The binder, an antibody Fv, covers a mostly helical surface of a DUF3077 domain-containing protein from Pseudomonadaceae. Leucines and aromatic side chains make this surface largely hydrophobic, with charged residues and loops around its edges.

Target sequence: MTGLDSDCKEALRYAIRNCPARTTGQLAAIDYAERAIRHGLNALSPLEQKTLALELGFWLTHYQRIQECSAPGPADVETAQTPALSPTSKID

Starting design: VH: EVQLVESGGGLVQPGGSLRLSCATSGFTFSDYEMSWVRQPPGKALEWLGFIDSRYNSYTTEYSASVKGRFSISRDNSQSILYLQMNTLRAEDSATYYCARSGDSGYGMNYWGQGTSVTVSS VL: DIVMTQSPSSLAVSAGEKVTMSCKSSQSLKLKFFGLNHLAWYQQKPGQSPKLLIYWASVRNSGVPDRFTGSGSGTDFTLTINGVQAEDLAVYYCKQFDKAHTFGGGTKLELK

A model of the two together, with the target as the first chain:
């Protein structure tokens, strides 16, 4: 199941915010992610979807790990050390 | 051209310490995750840990086999990666490689030639 | 910790043959987004440093010949060499990069 549910949209927003946008591929993938958030994955060709996944996969992985560390669990969630997020600056 | 050159290997006694260096050039060092991997003679590769790029605040992760004994650091101004190895054991004898991630942060797509560490009495 | 199991430990083939080798993980390596899997393949030729071949289970690294194909998902992964050449003599390692990193034990490819 690879639809664009709200968790996937948040993962994409996280990736857009944190990707350094250094390469042509990264810039393209950011554009694709923005279109996918607005219009769904059907707005992208299969190649565009592949590019989005491959270029932003690092940030999607990081988002998933943050979510796993932030999930409710034993006593220390609010006081526990969280994994570091990307550098605190936003990439604009 | 991307270059990675490990140094600092040698013979050390059990319980001793050693610091390995990986001098880098040909890329913006702070933009990339850097890893250490070792290989005992005739055996499989073993990942030891990494230190992330500036995009994730240079956080570190370690394999269970070395956590608490080894630490990874980086000098971004000199473009040098370090591996501090403490409380060395005979099973730490290996060739030690440094490696740089690819542009999208996956896989170790540039590797040094390795430096040899021998732990023996 | 995620255990990576490679098989066979070694195999010998003739040049031009198709080779398939297996890598299995003790836990799913699947990212919940976009069907990506946290699996890479490395080649190490005798006396050389390792070289990245494949990442995200199926994406060839730059400069890797298209005779190398990665496939699989979840816990079961395969590296295929379609038309083995003499320069492919090496040990092949899979590596997971989901939680910490773990190499498999390697598959040694020999030419007859």
């Amino acid at each position: 199941m690879t639809g664009l549910d709200s968790d996937c949209k948040e993962a994409l927003r996280y990736a857009i915010r944190n990707c350094p946008a250094r390469t042509t591929g990264q810039l393209a993938a950011i554009d694709y992610a923005e279109r996918a958030i607005r219009h769904g994955l059907n707005a992208l060709s299969p190649l565009e979807q592949k590019t989005l996944a491959l270029e932003l996969g690092f940030w999607l992985t990081h988002y998933q790990r943050i979510q796993e560390c932030s999930a409710p669990g034993p006593a220390d969630v609010e006081t526990a050390q969280t994994p570091a997020l990307s550098p605190t600056s936003k990439i604009d | 051209e991307v270059q990675l050159v490990e140094s600092g290997g040698g013979l050390v006694q059990p319980g001793g310490s050693l610091r390995l260096s990986c001098a880098t050039s040909g890329f913006t060092f702070s933009d990339y995750e850097m890893s250490w991997v070792r290989q005992p003679p005739g055996k499989a590769l073993e990942w030891l840990g990494f230190i992330d790029s500036r995009y994730n605040s240079y956080t570190t992760e370690y394999s269970a086999s070395v956590k608490g004994r080894f630490s990874i650091s980086r000098d971004n101004s000199q473009s040098i990666l370090y591996l501090q190895m403490n409380t060395l054991r005979a099973e730490d004898s290996a060739t030690y490689y440094c490696a740089r991630s690819g542009d999208s942060g996956y896989g170790m797509n540039y590797w040094g030639q390795g430096t040899s560490v021998t732990v023996s009495s | 910790d995620i255990v990576m199991t490679q098989s066979p430990s070694s195999l010998a083939v003739s040049a031009g043959e198709k080779v398939t080798m297996s890598c299995k993980s003790s836990q799913s390596l699947k990212l919940k987004f976009f069907g990506l899997n946290h699996l890479a393949w490395y080649q190490q030729k005798p006396g050389q440093s390792p070289k990245l071949l494949i990442y995200w289970a199926s994406v060839r690294n730059s400069g890797v010949p298209d005779r190398f194909t990665g496939s699989g998902s979840g816990t079961d992964f395969t590296l295929t060499i379609n038309g083995v050449q003499a320069e492919d003599l090496a040990v092949y390692y899979c590596k997971q990069f989901d939680k910490a990193h773990t190499f498999g034990g390697g598959t040694k490819l020999e030419l007859k």

The structures and binding effects described here are all predictions, and none has been measured. Residues are numbered sequentially along each chain, without an antibody numbering scheme.

In the starting model, light-chain CDR-L1 lies against target residues that include Cys8, Leu12 and Leu60, while CDR-L3 meets target Arg65 and Glu68. The heavy chain reaches target Arg22, Glu55 and Phe58.

## Trial 1: heavy-chain Y106F and light-chain D98Y

Once heavy-chain Y106F and light-chain D98Y are made, the predicted interaction with the target is strengthened. In CDR-H3, Tyr106 rests on target Phe58, whereas Phe106, without the hydroxyl, meets target Leu54 in a shifted pose. In CDR-L3, Asp98 offers only a backbone hydrogen bond to target Arg65. Tyr98 keeps that bond, packs against target Thr61 and Arg65, and hydrogen-bonds to target Glu68.

Replacing a negative charge near a glutamate with a hydrogen-bond donor plausibly helps, but neither substitution is tested alone. Both are carried forward as the running best.

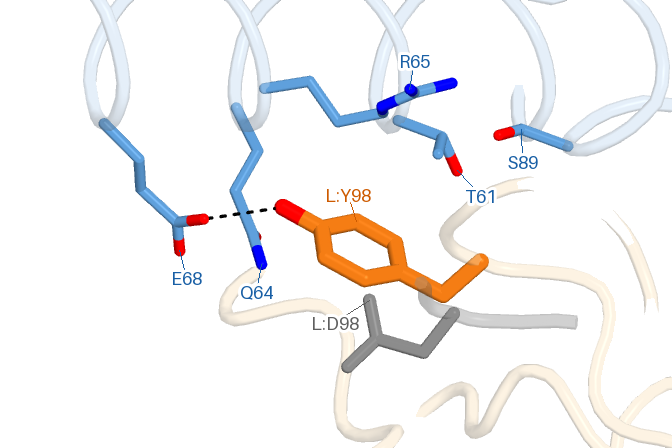
Light-chain D98Y, with the old side chain in gray, the new one in orange, and target residues including Thr61, Arg65 and Glu68 in blue. The close-ups each come from a single predicted structure, whose polar contacts are dashed; a bond that most other predictions lack is treated as absent in the text.

## Trial 2: light-chain K99R

Computed scoring of light-chain K99R places it level with the running best. Lys99 in CDR-L3 now only grazes target Arg65 and Glu68. With a shift in pose, Arg99 forms a salt bridge to Glu68 but also brings its positive charge close to Arg65. The attraction and repulsion may cancel, and Lys99 stays.

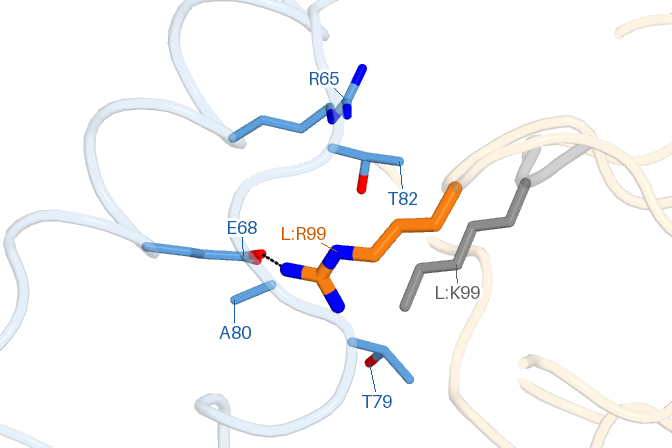
Light-chain K99R, shown with target Arg65 and Glu68.

## Trial 3: light-chain K32A

The light-chain K32A variant is predicted to lose a great deal of affinity. Lys32 in CDR-L1 makes a salt bridge with target Asp7 and a backbone hydrogen bond to target Gln64. The alanine variant cannot be placed reliably on the target, so its contacts are unknown. Alanine retains the backbone groups but lacks the length and charge, which suggests that the lysine side chain helps locate this loop. Lys32 is retained.

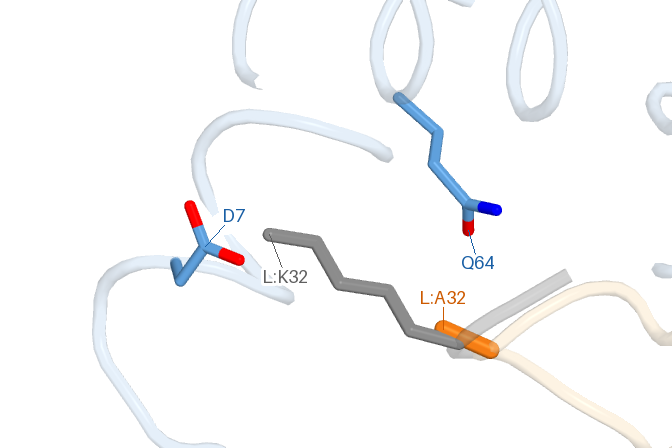
Light-chain K32A, shown with target Asp7 and Gln64.

## Trial 4: light-chain H38N

With light-chain H38N in place, modelled binding becomes stronger. His38 in CDR-L1 packs against target Thr61 and hydrogen-bonds to it, and Asn38 does the same. Nearby, light-chain Leu31 gains contact with Thr61 and light-chain Lys99 with target Arg65, although heavy-chain Arg54 moves close to the like charge of target Arg22.

The smaller amide may let its neighbours settle closer while preserving the hydrogen bond. H38N joins the running best.

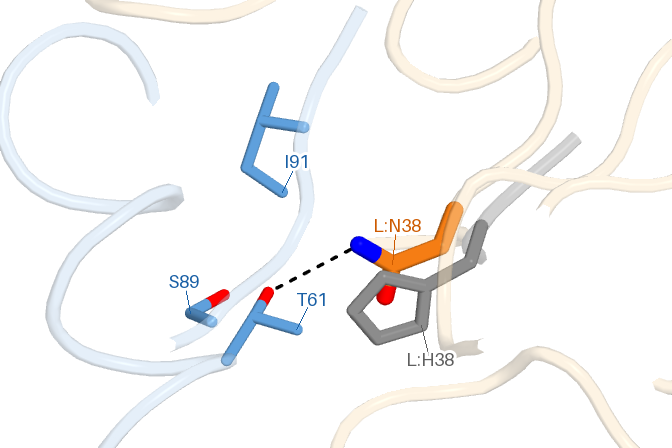
Light-chain H38N, shown with target Thr61, Ser89 and Ile91.

## Trial 5: light-chain F97I

Light-chain F97I scores below the running best in predicted binding. Neither Phe97 nor Ile97 in CDR-L3 touches the target consistently in these models. The pose shifts, light-chain Tyr98 regains a backbone hydrogen bond to target Arg65 that comes and goes between designs, and heavy-chain Tyr55 loses its packing against target Arg22.

These contacts do not clearly explain the loss. The ring may support the surrounding loops in a way that branched isoleucine cannot, and Phe97 stays.

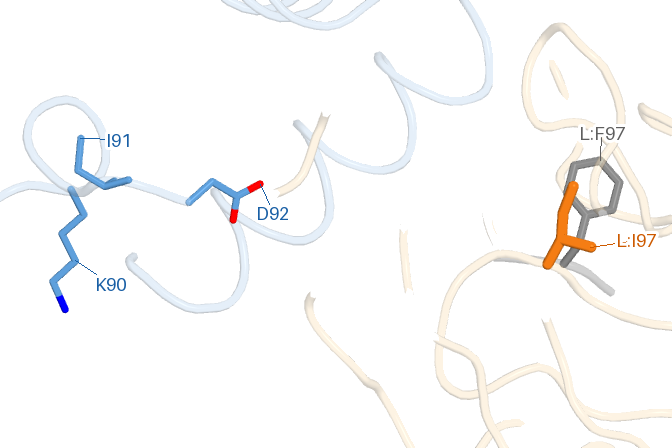
Light-chain F97I, shown with target Lys90, Ile91 and Asp92.

## Trial 6: heavy-chain G105H

The heavy-chain G105H variant is expected to lose affinity. Gly105 in CDR-H3 only brushes target Phe58, and histidine does no more. As the pose moves, heavy-chain Ser104 gains a backbone hydrogen bond with Phe58, and heavy-chain Phe106 packs against target Phe58 and Thr61. However, Ser104 loses its hydrogen bond to target Glu55, and heavy-chain Asp31 and Tyr55 stop packing against target Arg22.

Glycine may allow a loop shape that a larger residue disturbs. The substitution is dropped.

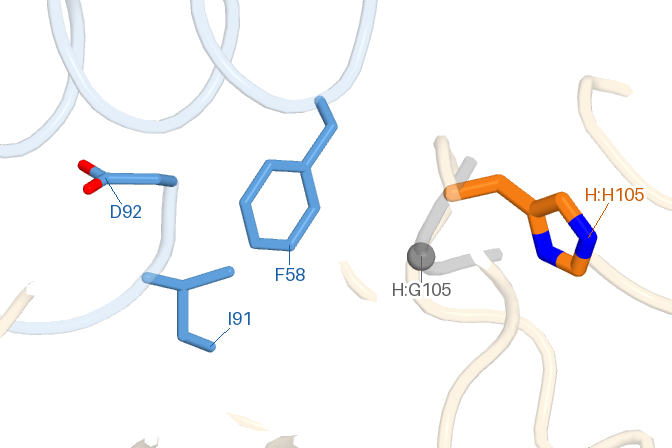
Heavy-chain G105H, shown with target Phe58, Ile91 and Asp92.

## Trial 7: heavy-chain T59M

After heavy-chain T59M, the predicted interaction remains about as strong as in the running best. Thr59 in CDR-H2 has no persistent target contact at this stage. The longer methionine reaches target Pro74 in a shifted pose, and light-chain Tyr98 again picks up its backbone bond to target Arg65. Pro74 lies in a proline-rich stretch that is probably mobile, so touching it may be worth little. Thr59 is kept.

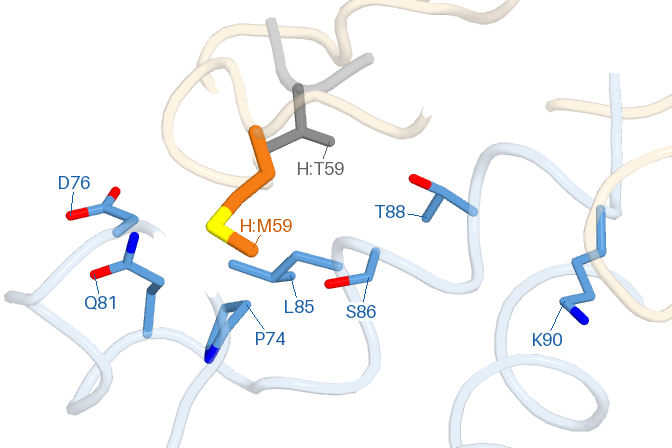
Heavy-chain T59M, shown with target residues including Pro74, Leu85 and Thr88.

## Trial 8: light-chain L31F

Computed scoring puts light-chain L31F far below the running best. Leu31 in CDR-L1 fits against target Leu60, Thr61 and Gln64, along one side of a helix. With phenylalanine, no dependable binding arrangement emerges. Both side chains are hydrophobic, so the likely problem is shape: a broad, rigid ring may not fit where leucine does. Leu31 stays.

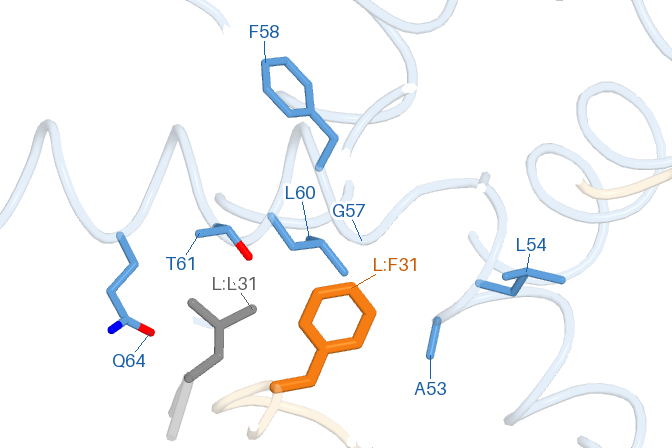
Light-chain L31F, shown with target residues including Leu60, Thr61 and Gln64.

## Trial 9: heavy-chain S101D and light-chain Y98L

The variant combining heavy-chain S101D and light-chain Y98L is predicted to lose much of its affinity. Position 101 in CDR-H3 holds no stable target contact as either serine or aspartate. Leu98 makes a backbone hydrogen bond to target Arg65 but gives up tyrosine's packing on target Thr61 and Arg65 and its hydrogen bond to target Glu68. The pose shifts, and heavy-chain Asp31, Arg54 and Tyr55 draw away from target Arg22.

Losing the ring and hydroxyl is a plausible cause, but the new charge could also disturb CDR-H3. Neither substitution is kept.

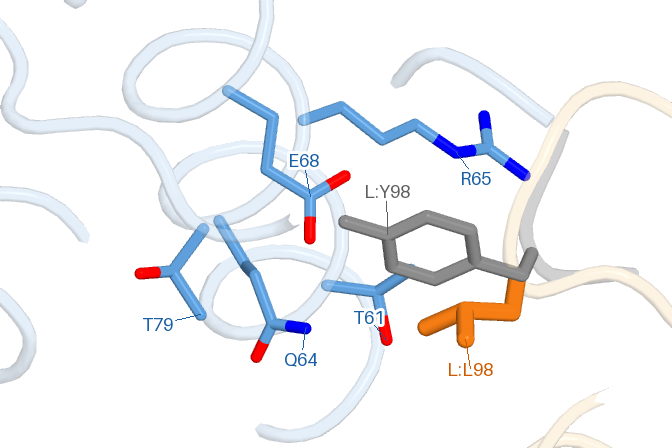
Light-chain Y98L, shown with target residues including Thr61, Arg65 and Glu68.

## Trial 10: heavy-chain Y55P

Once heavy-chain Y55P is made, the modelled strength of the interaction is preserved. Tyr55 in CDR-H2 packs against target Pro20 and Arg22 and hydrogen-bonds to the latter. Proline keeps none of these contacts, while neighbouring heavy-chain Asn56 gains one with target Pro87. Either the tyrosine contributes little at this edge or the new contact compensates. The running best keeps Tyr55.

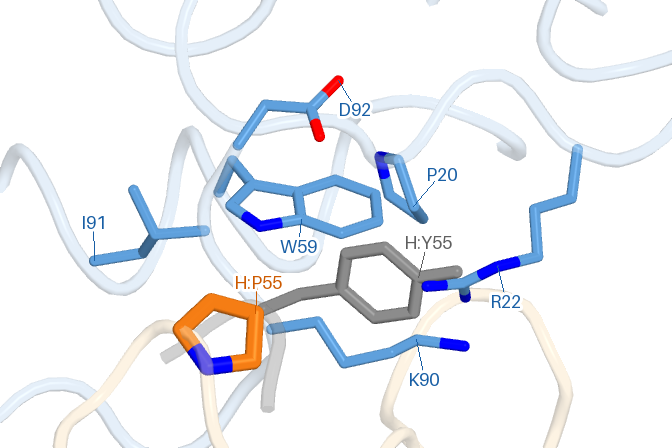
Heavy-chain Y55P, shown with target residues including Pro20, Arg22 and Trp59.

## Trial 11: light-chain Y98W and A100M

Scoring of light-chain Y98W with A100M places the pair below the running best in predicted binding. Trp98 spreads over target Thr61, Gln64, Arg65 and Glu68 and bonds to Arg65 through its backbone, but lacks tyrosine's hydrogen bond to Glu68. Position 100, also in CDR-L3, has no lasting target contact as alanine or methionine. In the shifted pose, light-chain Lys99 loses its packing on target Arg65, and heavy-chain Tyr55 its packing on target Arg22.

Wider coverage may not repay the lost hydrogen bond, though the methionine could equally be responsible. Both substitutions are set aside.

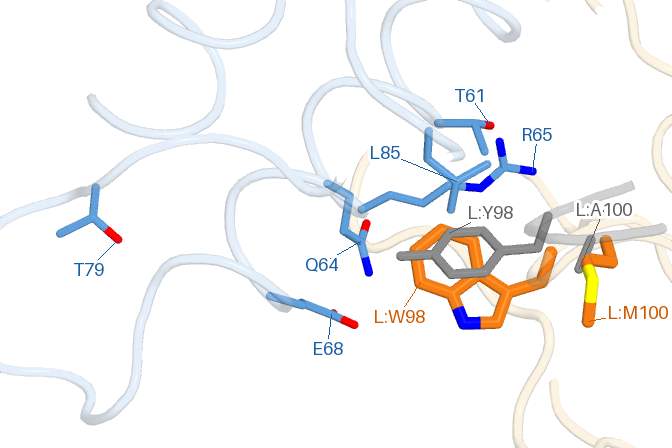
Light-chain Y98W and A100M, shown with target residues including Thr61, Gln64, Arg65 and Glu68.

## Trial 12: heavy-chain N56L

The heavy-chain N56L variant is expected to gain affinity. Asn56 in CDR-H2 makes no consistent contact in the running best, whereas Leu56 nestles among target Phe58, Trp59, His62 and Leu85. This largely aromatic patch probably suits a nonpolar side chain better than an amide, which is costly to remove from water.

The pose also shifts, bringing light-chain Tyr98 against target Glu68 and taking heavy-chain Arg54 away from the like charge of target Arg22. Heavy-chain Tyr55 loses its packing on Arg22, and light-chain Phe33 its packing on target Asp7. N56L is carried forward.

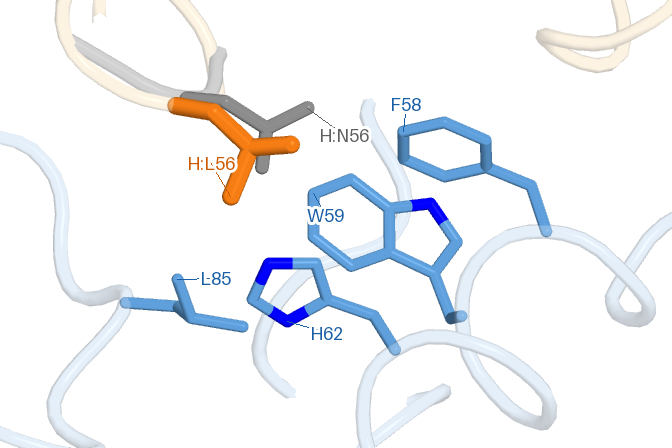
Heavy-chain N56L, with the old binder laid onto the new pose, shown with target Phe58, Trp59, His62 and Leu85.

## Trial 13: light-chain F34I

With light-chain F34I, the predicted interaction is severely undermined. Phe34 in CDR-L1 occupies a hydrophobic pocket lined by target Cys8, Leu12, Leu41, Leu52, Ala53 and Leu60. Isoleucine reaches only Leu60. As the pose shifts, light-chain Lys32 loses its salt bridge to target Asp7, and light-chain Phe33 trades target Leu60 for Asp7. At target Arg22, heavy-chain Asp31 loses its packing and heavy-chain Arg54 approaches again.

Isoleucine appears too short to fill the pocket and anchor the loop. Phe34 is retained.

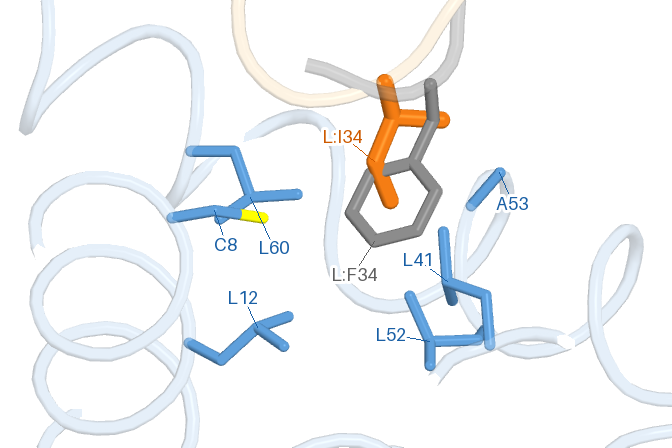
Light-chain F34I, shown with target Cys8, Leu12, Leu41, Leu52, Ala53 and Leu60.

## Trial 14: heavy-chain M108L

Heavy-chain M108L scores level with the running best in modelled binding. Neither side chain at this CDR-H3 position engages the target, and exchanging hydrophobic residues of similar size probably leaves the loop much as it is. Met108 stays.

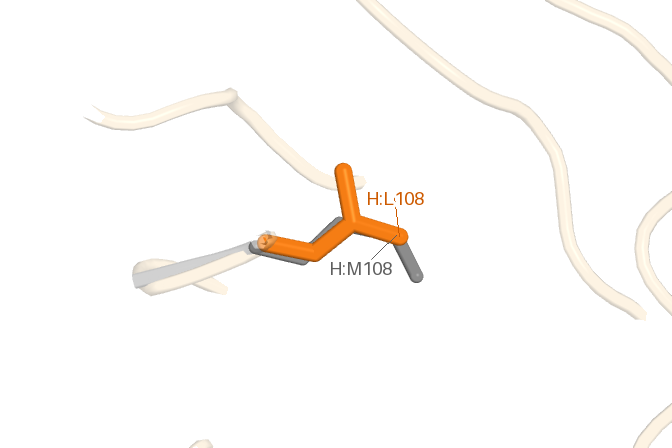
Heavy-chain M108L, with no target residue near enough to be drawn.

## Trial 15: heavy-chain N109E

The heavy-chain N109E variant is predicted to keep the affinity of the running best. Asn109 in CDR-H3 lies away from the target, as does the glutamate, so the added charge presumably has nothing there to attract or repel. Asn109 stays.

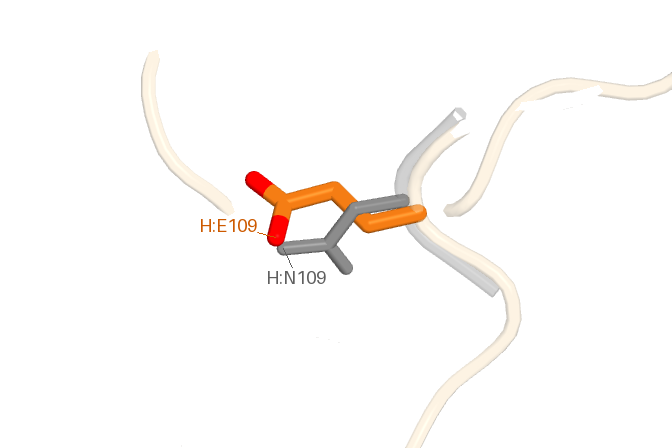
Heavy-chain N109E, with no target residue near enough to be drawn.

## The final design

The best design overall comes from trial 12 and carries heavy-chain N56L and Y106F with light-chain H38N and D98Y. Its predicted binding is far better than that of the start, with moderate confidence in the modelled interface.

Final design: VH: EVQLVESGGGLVQPGGSLRLSCATSGFTFSDYEMSWVRQPPGKALEWLGFIDSRYLSYTTEYSASVKGRFSISRDNSQSILYLQMNTLRAEDSATYYCARSGDSGFGMNYWGQGTSVTVSS VL: DIVMTQSPSSLAVSAGEKVTMSCKSSQSLKLKFFGLNNLAWYQQKPGQSPKLLIYWASVRNSGVPDRFTGSGSGTDFTLTINGVQAEDLAVYYCKQFYKAHTFGGGTKLELK

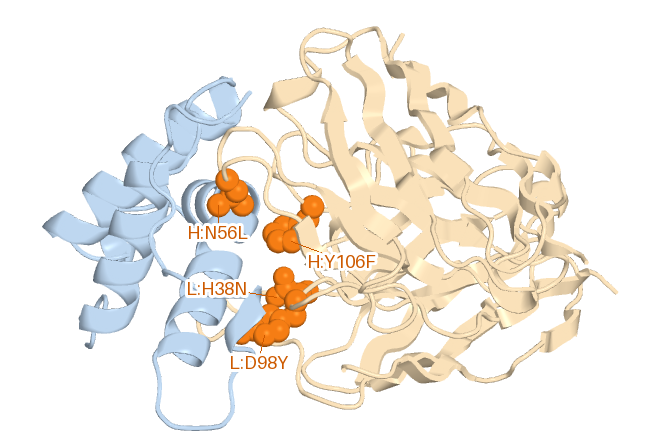
The whole final complex, with the target in pale blue, the binder in pale orange, and the side chains that differ from the start as orange spheres.

## What this target wants

The predictions favor a closely fitted CDR-L1. Light-chain Phe34 supplies an aromatic ring for the pocket around target Leu12 and Leu41, Leu31 a compact hydrophobic side chain against target Leu60 and Thr61, and Lys32 a positive charge for target Asp7. At light-chain position 38, a small hydrogen-bonding amide is preferred over histidine beside target Thr61.

On the heavy chain, the models favor leucine at position 56 for the patch around target Phe58 and Trp59. They also support light-chain Tyr98, which pairs packing with a hydrogen bond to target Glu68, and heavy-chain Phe106, which ends up against target Phe58 and Thr61, although that evidence comes only from paired substitutions.

The predictions argue against shrinking light-chain Lys32 or Phe34, enlarging light-chain Leu31, or adding bulk at heavy-chain Gly105. Light-chain Phe97 is also best kept, despite its lack of direct contact. Reaching toward target Pro74, or adding a salt bridge beside a like charge, brings no predicted gain.